Scientist: The target is large ribosomal subunit protein eL22: MAPTKQVKGTGRAQSGKSKKKKTTLRYMIDCTHPVEDGIMDVANFEKYLHERIKVEGKTNNFGTAVALERNKNKITLTSEIPFSKRYLKYLTKKYLKKNNLRDWLRVVASTKEAFELRYFQINQDEEEEEGDE

The starting binder is a nanobody, numbered sequentially along its chain: QVQLQESGGGLVQAGGSLRLSCTASGRTDSINLMGWFRQAPGKEREFVATVLIRTGRTDYADSVKGRFTISRDNAKNTVYLQMNSLKPEDTAVYYCAALTVNLALGNQQETYWGQGTQVTVSS

This is the structural model for those sequences.
């Protein structure tokens, strides 16, 4: 279960618009640096995401709602349902911790729709890692 | 399985220099990456510099670029941190760290830490 809740539920997400709109969300994680340096296996990370992402509260429930694609060392998530960038960052941080890479790598926003795994930190990301347990 | 021993810390005036050393022992053949981190009182440990053992490629925190240089001597299983133009803000315990990696055995990574060496920069 996601520790952050899908936060929009606290007074906002209950009745979005009066009409259903399809919005395709697309997020990318650039793993190039650690993979090229030989400290991370991008296929292992993609498998982790496949297994850990919850859709409608369940893992292994992608269906047609969520897809993962990998091109070289970049993983792209496409979602036809609401899906938060913060949730993807959270899972990526958990992966780094599980694989003992958290001391070396940070998950850094590179664009509004993308993250990059980098060796050096931005203070903002260090503060977000404090609460990971 | 890997042990790290730092040396070279001490007291130095602002603007001065120090060189830290970190020697790895034990099962050093799997070390992919070594680096330095530091922790000032009341602050979280922060990244300073890394070097890839096989290629020598380096990375630095922005706060130390141009002042600090990490280097390696693979024959001695040792990495160095040359610290120039030191500032009081560089005062911290400096920790050596090593990352061992074995991707062929199911993505096995482990981090080993030294005990730390104190660097104090007086104004």
């Amino acid at each position: 279960m996601a520790p952050t809740k899908q936060v929009k539920g606290t007074g906002r997400a209950q009745s979005g618009k009066s009409k259903k709109k399809k919005t395709t969300l697309r997020y990318m994680i650039d793993c190039t640096h650690p993979v090229e340096d030989g400290i991370m296996d991008v296929a292992n990370f993609e498998k982790y995401l496949h297994e850990r992402i919850k859709v409608e509260g369940k893992t292994n429930n992608f269906g047609t709602a969520v897809a993962l694609e990998r091109n070289k060392n970049k993983i792209t998530l496409t979602s036809e349902i609401p899906f938060s960038k913060r949730y993807l960052k959270y899972l990526t941080k958990k992966y780094l911790k599980k694989n003992n890479l958290r001391d070396w790598l940070r998950v850094v926003a590179s664009t509004k729709e993308a993250f990059e795994l980098r060796y050096f930190q931005i203070n903002q990301d260090e503060e977000e890692e404090e609460g990971d347990e | 399985q890997v042990q790290l021993q730092e040396s070279g810390g001490g007291l130095v005036q602002a603007g001065g220099s120090l060189r830290l050393s970190c020697t790895a022992s034990g099962r050093t053949d799997s070390i992919n990456l070594m680096g330095w981190f530091r922790q000032a009182p009341g602050k979280e440990r922060e990244f300073v510099a890394t070097v890839l053992i096989r290629t020598g490629r380096t990375d630095y925190a922005d706060s130390v670029k141009g002042r600090f240089t990490i280097s390696r001597d693979n024959a001695k299983n040792t990495v160095y941190l040359q610290m120039n133009s030191l500032k009081p803000e560089d005062t911290a315990v400096y920790y050596c760290a090593a990352l061992t990696v074995n991707l062929a055995l199911g993505n096995q990574q482990e981090t080993y830490w030294g005990q730390g060496t104190q660097v104090t920069v007086s104004s």

Where does it sit?

Colleague: On a target surface of helices, loops and a strand. Hydrophobic Ile39, Leu101, Trp104, Tyr119 and Phe120 lie among polar residues, including acidic Glu36 and Asp37. The nanobody uses both its CDR loops and its framework. Every structure and binding outcome here is a prediction, with no measured affinity behind it.

Scientist: Round one makes Leu52→Ala and Asp59→Arg in CDR2, with Gln109→Ala in CDR3. What happens?

Colleague: Computed binding goes up, and all three enter the baseline. Ala52 still rests on target Asp37. Arg59 keeps the contact with target Tyr119 and adds a hydrogen bond to His33. Ala109 gives up glutamine's side-chain contacts but retains the backbone bond to target Asn100. Replacing a negative charge with a positive one near acidic residues plausibly helps, though no mutation is isolated.

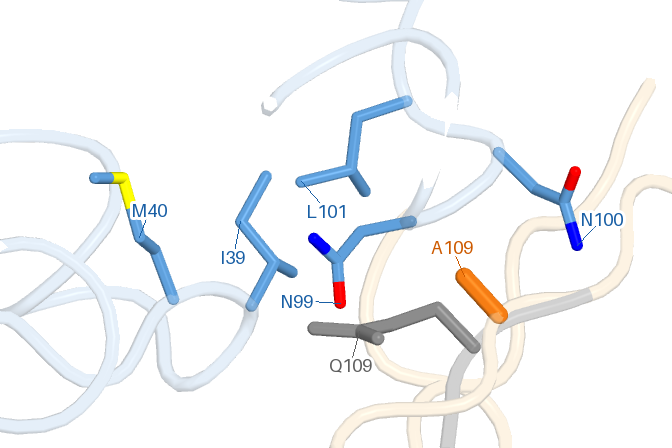
Gln109→Ala beside target Ile39, Asn99, Asn100 and Leu101, with the old side chain gray, the new one orange and target residues blue. Here and below, any dashes link polar atoms that lie close in one sampled model; the text counts only contacts that most of the models share.

Scientist: What about Glu110→Ser in CDR3?

Colleague: It is predicted to improve binding and is carried forward. Neither side chain holds a steady target contact, so the effect seems indirect. Elsewhere, a few CDR contacts fade, while framework Glu44 and Glu46 meet target Phe120, and framework Lys43 meets target Ile122.

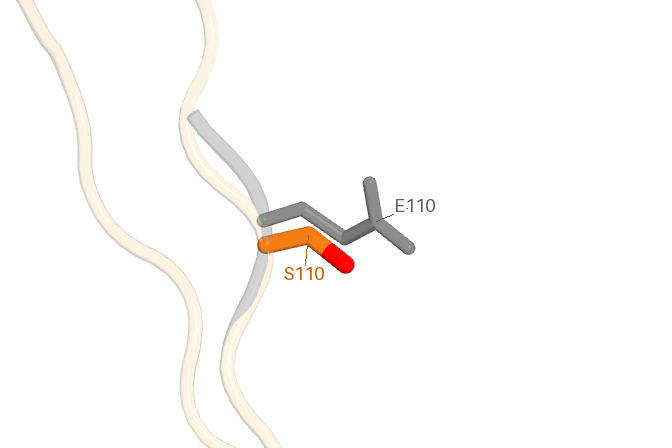
Glu110→Ser, with no target residue close enough to be drawn.

Scientist: Next come Arg59→Asp in CDR2, and Asn107→Phe and Ala109→Asn in CDR3.

Colleague: Computed binding is essentially unchanged, so the baseline stays. Asp59 loses arginine's bond to target His33 and its salt bridges to Glu36 and Asp37. However, Phe107 lies against target Ile39, Met40 and Asp41, which asparagine only grazed, and Asn109 adds a bond to the target's Ile39 backbone. Gains and losses may cancel.

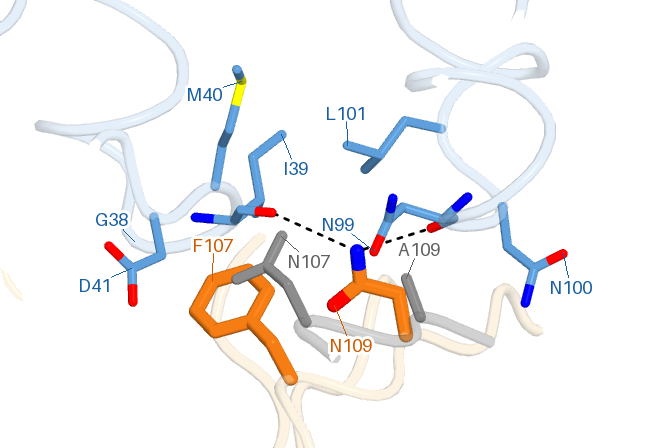
Asn107→Phe and Ala109→Asn near target Ile39, Met40, Asp41, Asn99 and Asn100.

Scientist: And Thr50→Ser in CDR2 with Ala109→Phe?

Colleague: The pair performs about like the baseline in silico and is not kept. Serine, a methyl group smaller, loses threonine's contact with target Trp104. Phe109 covers target Ile39 and Leu101, but the binder's Val101 comes off Ile39, so hydrophobic contact may simply be redistributed.

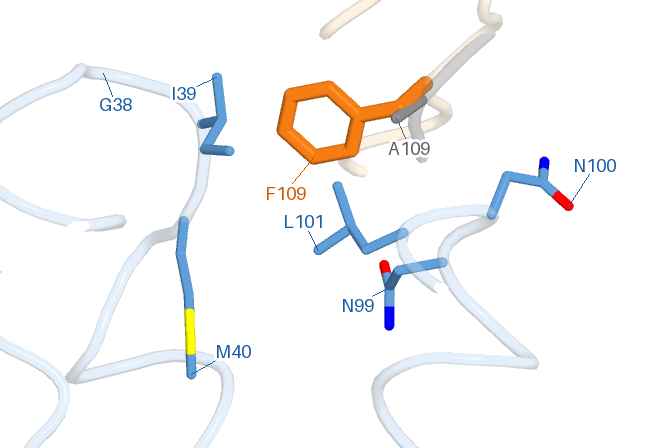
Ala109→Phe near target Ile39, Asn100 and Leu101.

Scientist: Does Ala109→Asp alone do anything?

Colleague: It is computed to be neutral, and alanine stays. The backbone bond to target Asn100 survives, although the one with Asn99 goes. That Asn100 bond persists with every residue tried here, suggesting that this position works mainly through its backbone.

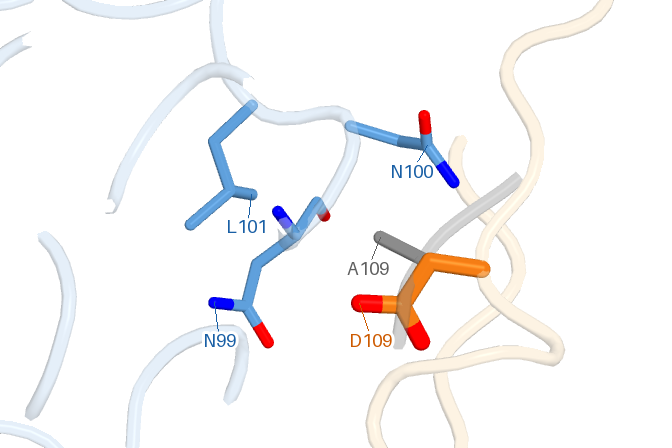
Ala109→Asp beside target Asn99, Asn100 and Leu101.

Scientist: How do Arg54→Ala in CDR2 and Leu99→Met in CDR3 fare?

Colleague: Together they are predicted to stabilize the complex, and both join the baseline. Position 54 has no lasting target contact either way. Met99 keeps leucine's contacts with target Ile39 and Trp104 and also reaches Leu101. Its longer, flexible chain may fit that hydrophobic patch better, though Ala54 could contribute too.

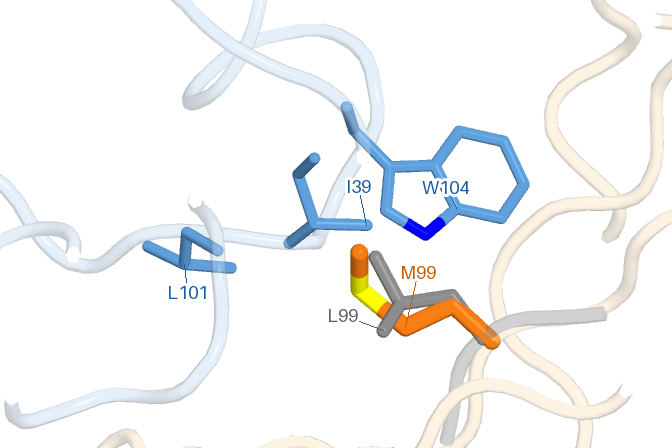
Leu99→Met among target Ile39, Leu101 and Trp104.

Scientist: Now Leu33→Gly in CDR1 and Ala98→Thr in CDR3?

Colleague: Computed binding goes down sharply, and the pair is dropped. Leu33 spans target Ile39, Trp104 and Tyr119, whereas glycine only brushes Trp104. Binder position 98 hardly meets that tryptophan before or after. Framework contacts with target Phe120 and Ile122 are also lost. Removing the leucine's hydrophobic bulk is the likelier cause, though it isn't tested alone.

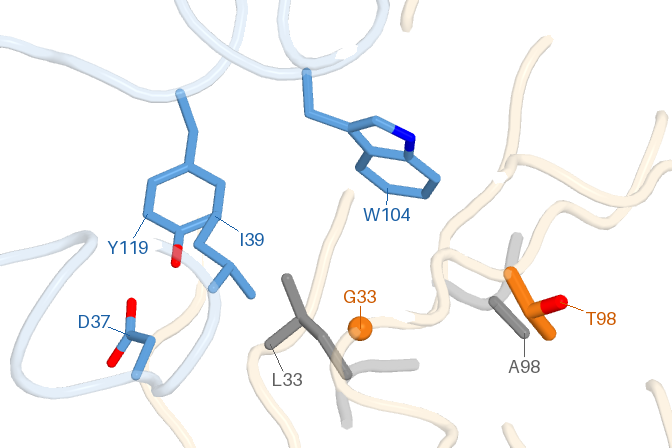
Leu33→Gly and Ala98→Thr with target Asp37, Ile39, Trp104 and Tyr119.

Scientist: What of Gly35→Ile in CDR1 with Asn107→Gln?

Colleague: That is computed to be strongly unfavorable, so neither is kept. Ile35 presses on target Trp104, which glycine scarcely reached, while the binder's Leu33 and Thr50 lose touch with it. Gln107 loses asparagine's hydrogen bond to target Tyr95. Crowding around the tryptophan is plausible, but either mutation could be responsible.

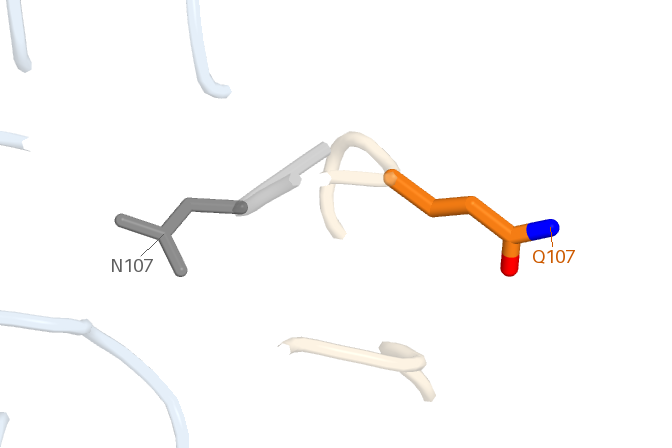
Asn107→Gln, with the old binder laid onto the new pose and no target residue close enough to be drawn.

Scientist: Then Asn32→Glu in CDR1 and Gln108→Arg in CDR3?

Colleague: Predicted binding holds level, as does the baseline. Glu32 gives up asparagine's bond to the backbone of target Gly38 and only skims that loop. Arg108, like glutamine, makes glancing contact with target Asn99 and Asn100. Both positions seem peripheral enough to accept these charges.

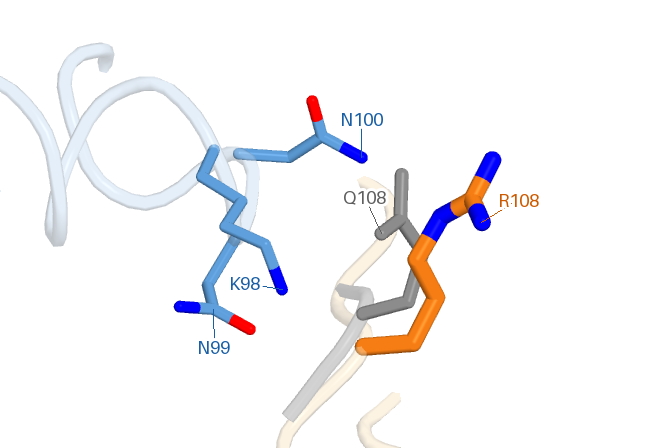
Gln108→Arg near target Lys98, Asn99 and Asn100.

Scientist: How about Arg57→Tyr in CDR2 and Thr111→Tyr in CDR3?

Colleague: This design underperforms in silico and is set aside. Tyr57 still touches target Glu36 but cannot form arginine's salt bridge. Tyr111 loses threonine's hydrogen bond to target Trp104, bonding to the Asn100 backbone and spreading onto Asp103 instead. The binder's Thr50 also leaves Trp104, so the larger ring may disturb the fit there.

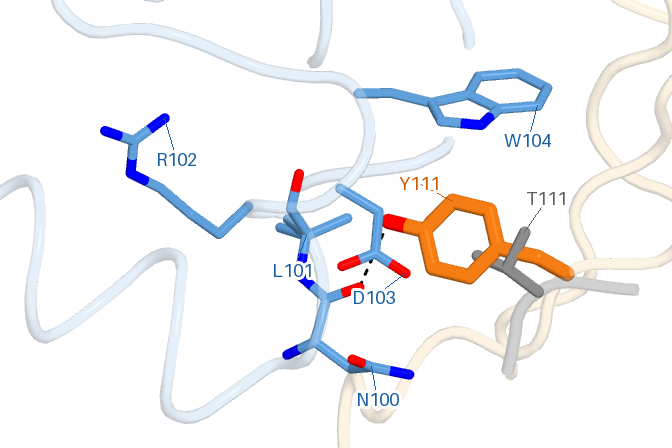
Thr111→Tyr beside target Asn100, Asp103 and Trp104.

Scientist: And if Arg57→Tyr comes with Leu33→Ile?

Colleague: The predicted effect is negligible, and the baseline stands. Isoleucine, similar in size and hydrophobicity, keeps leucine's contacts with target Ile39, Trp104 and Tyr119 and adds Asp37. The salt bridge from binder position 57 is lost again, which suggests that Tyr111 was the larger problem in the previous round, unless Ile33 compensates here.

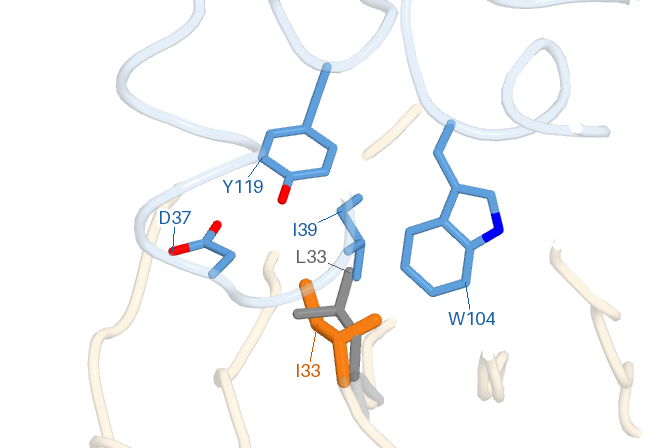
Leu33→Ile among target Asp37, Ile39, Trp104 and Tyr119.

Scientist: What follows from Asn32→Phe and Arg59→Asn?

Colleague: They are predicted to impair binding severely and are not retained. Phe32 swaps the bond to target Gly38 for packing on Gly38 and Ile39. Asn59 keeps only target Tyr119, losing His33 and the salt bridges, and the framework lets go of target Phe120 and Ile122. Lost charge pairing may matter, but Asp59 was tolerated alongside other mutations, so Phe32 may share the blame.

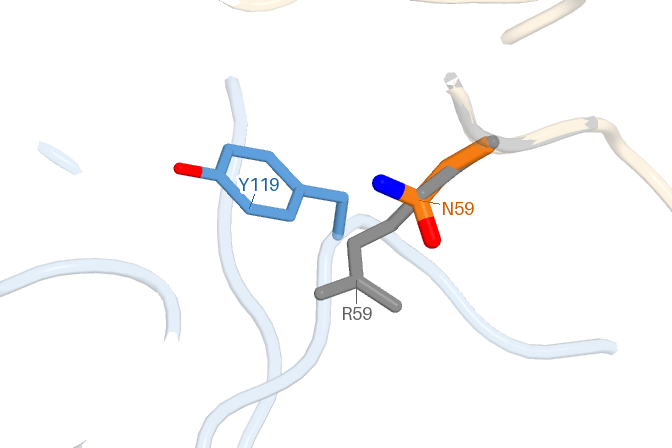
Arg59→Asn beside target Tyr119, with the old binder laid onto the new pose.

Scientist: Take Leu33→Trp, with Leu103→Asn and Asn107→Gln in CDR3.

Colleague: The trio underperforms by a wide margin in silico, leaving the baseline in place. Trp33 keeps leucine's partners and adds a bond to target Tyr119, but the binder's Thr50 loses target Trp104. Polar Asn103 abandons leucine's packing on target Gly38 and Met40. Gln107 trades target Tyr95 for backbone bonds to Ile39 and Asp41. The new bonds apparently don't make up for the losses, though no single cause is clear.

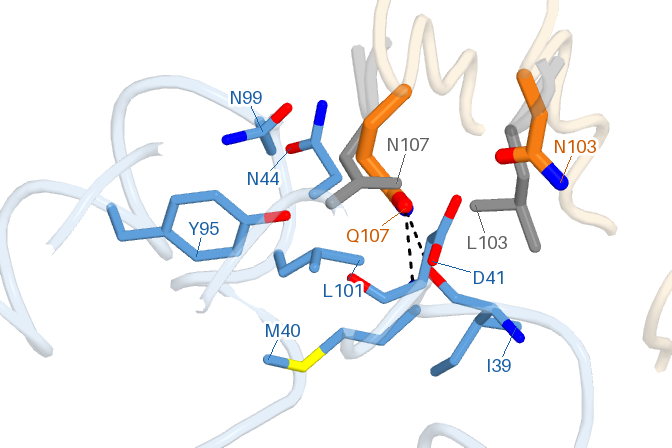
Asn107→Gln and Leu103→Asn near target Ile39, Met40, Asp41, Asn44 and Tyr95.

Scientist: What does Gly35→Ala do by itself?

Colleague: It is predicted to destabilize the complex greatly, so glycine stays. The added methyl meets target Trp104 and the pose shifts. Framework Phe37 loses that tryptophan, while Lys43 and Glu44 lose target Ile122 and Phe120. Together with the isoleucine result, this suggests that Trp104 needs the space glycine leaves.

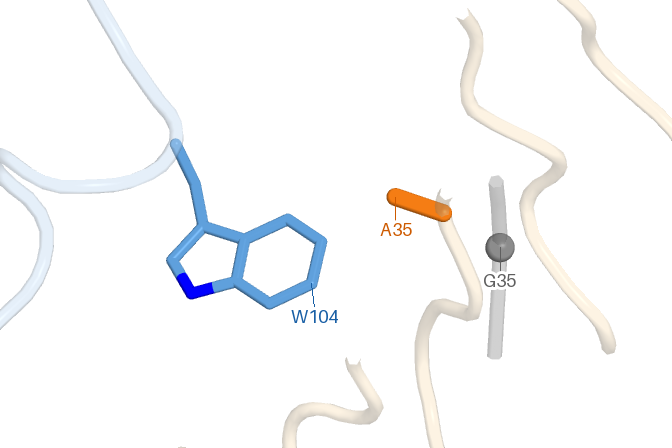
Gly35→Ala against target Trp104.

Scientist: And Thr111→Ser?

Colleague: Computed binding stays about the same, and threonine is retained. Serine preserves the hydrogen bond to target Trp104 but not the packing. Since tyrosine loses that bond, a small hydroxyl side chain seems to be what suits this spot.

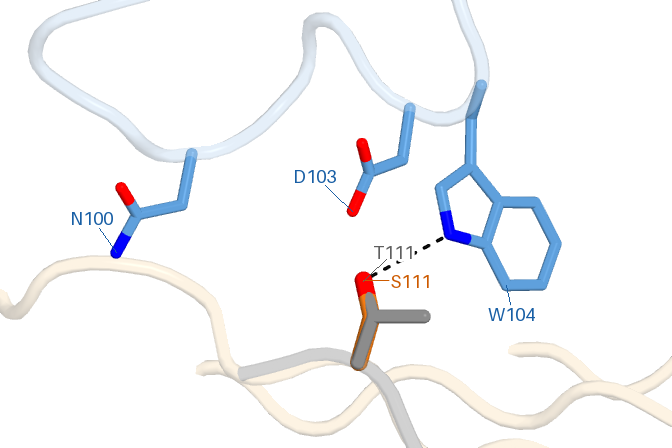
Thr111→Ser near target Asn100, Asp103 and Trp104.

Scientist: Which design comes out best overall?

Colleague: The baseline from round six, carrying Leu52→Ala, Arg54→Ala, Asp59→Arg, Leu99→Met, Gln109→Ala and Glu110→Ser. It far outperforms the start in silico, with a confidently predicted interface.

Its sequence is: QVQLQESGGGLVQAGGSLRLSCTASGRTDSINLMGWFRQAPGKEREFVATVAIATGRTRYADSVKGRFTISRDNAKNTVYLQMNSLKPEDTAVYYCAAMTVNLALGNQASTYWGQGTQVTVSS

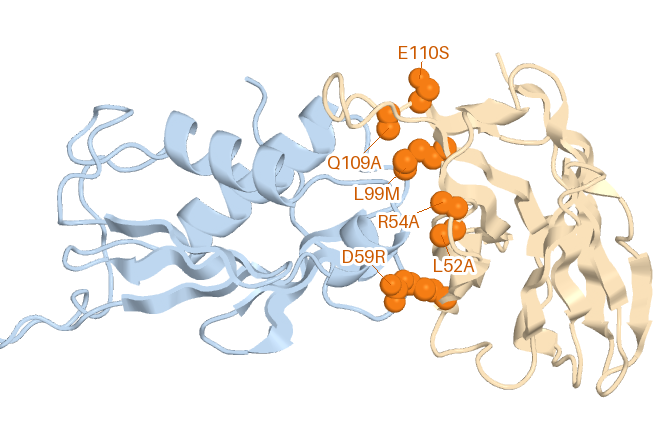
The whole final complex, with the target pale blue, the binder pale orange and side chains that differ from the start as orange spheres.

Scientist: So what does this target want from a binder?

Colleague: The predictions favor a close hydrophobic fit around target Trp104 and Ile39. On the binder, that means leucine or isoleucine at 33, methionine at 99, threonine or serine at 111 for the hydrogen bond, and above all glycine at 35 to leave room. Binder Arg59 complements target Glu36 and Asp37, while Arg57 appears more replaceable. Binder Leu103 covers target Gly38 and Met40, and the framework rests on target Tyr119 through Ile122. Binder position 109 mainly supplies a backbone bond and accepts varied side chains, and serine is favored over glutamate at 110.

Avoid adding a side chain at binder position 35. With less certainty, because they come only in combinations, avoid glycine or tryptophan at 33, tyrosine at 111, glutamine at 107, asparagine at 103, and Phe32 paired with Asn59. Extra contacts count for little in these predictions when they disturb the fit around target Trp104.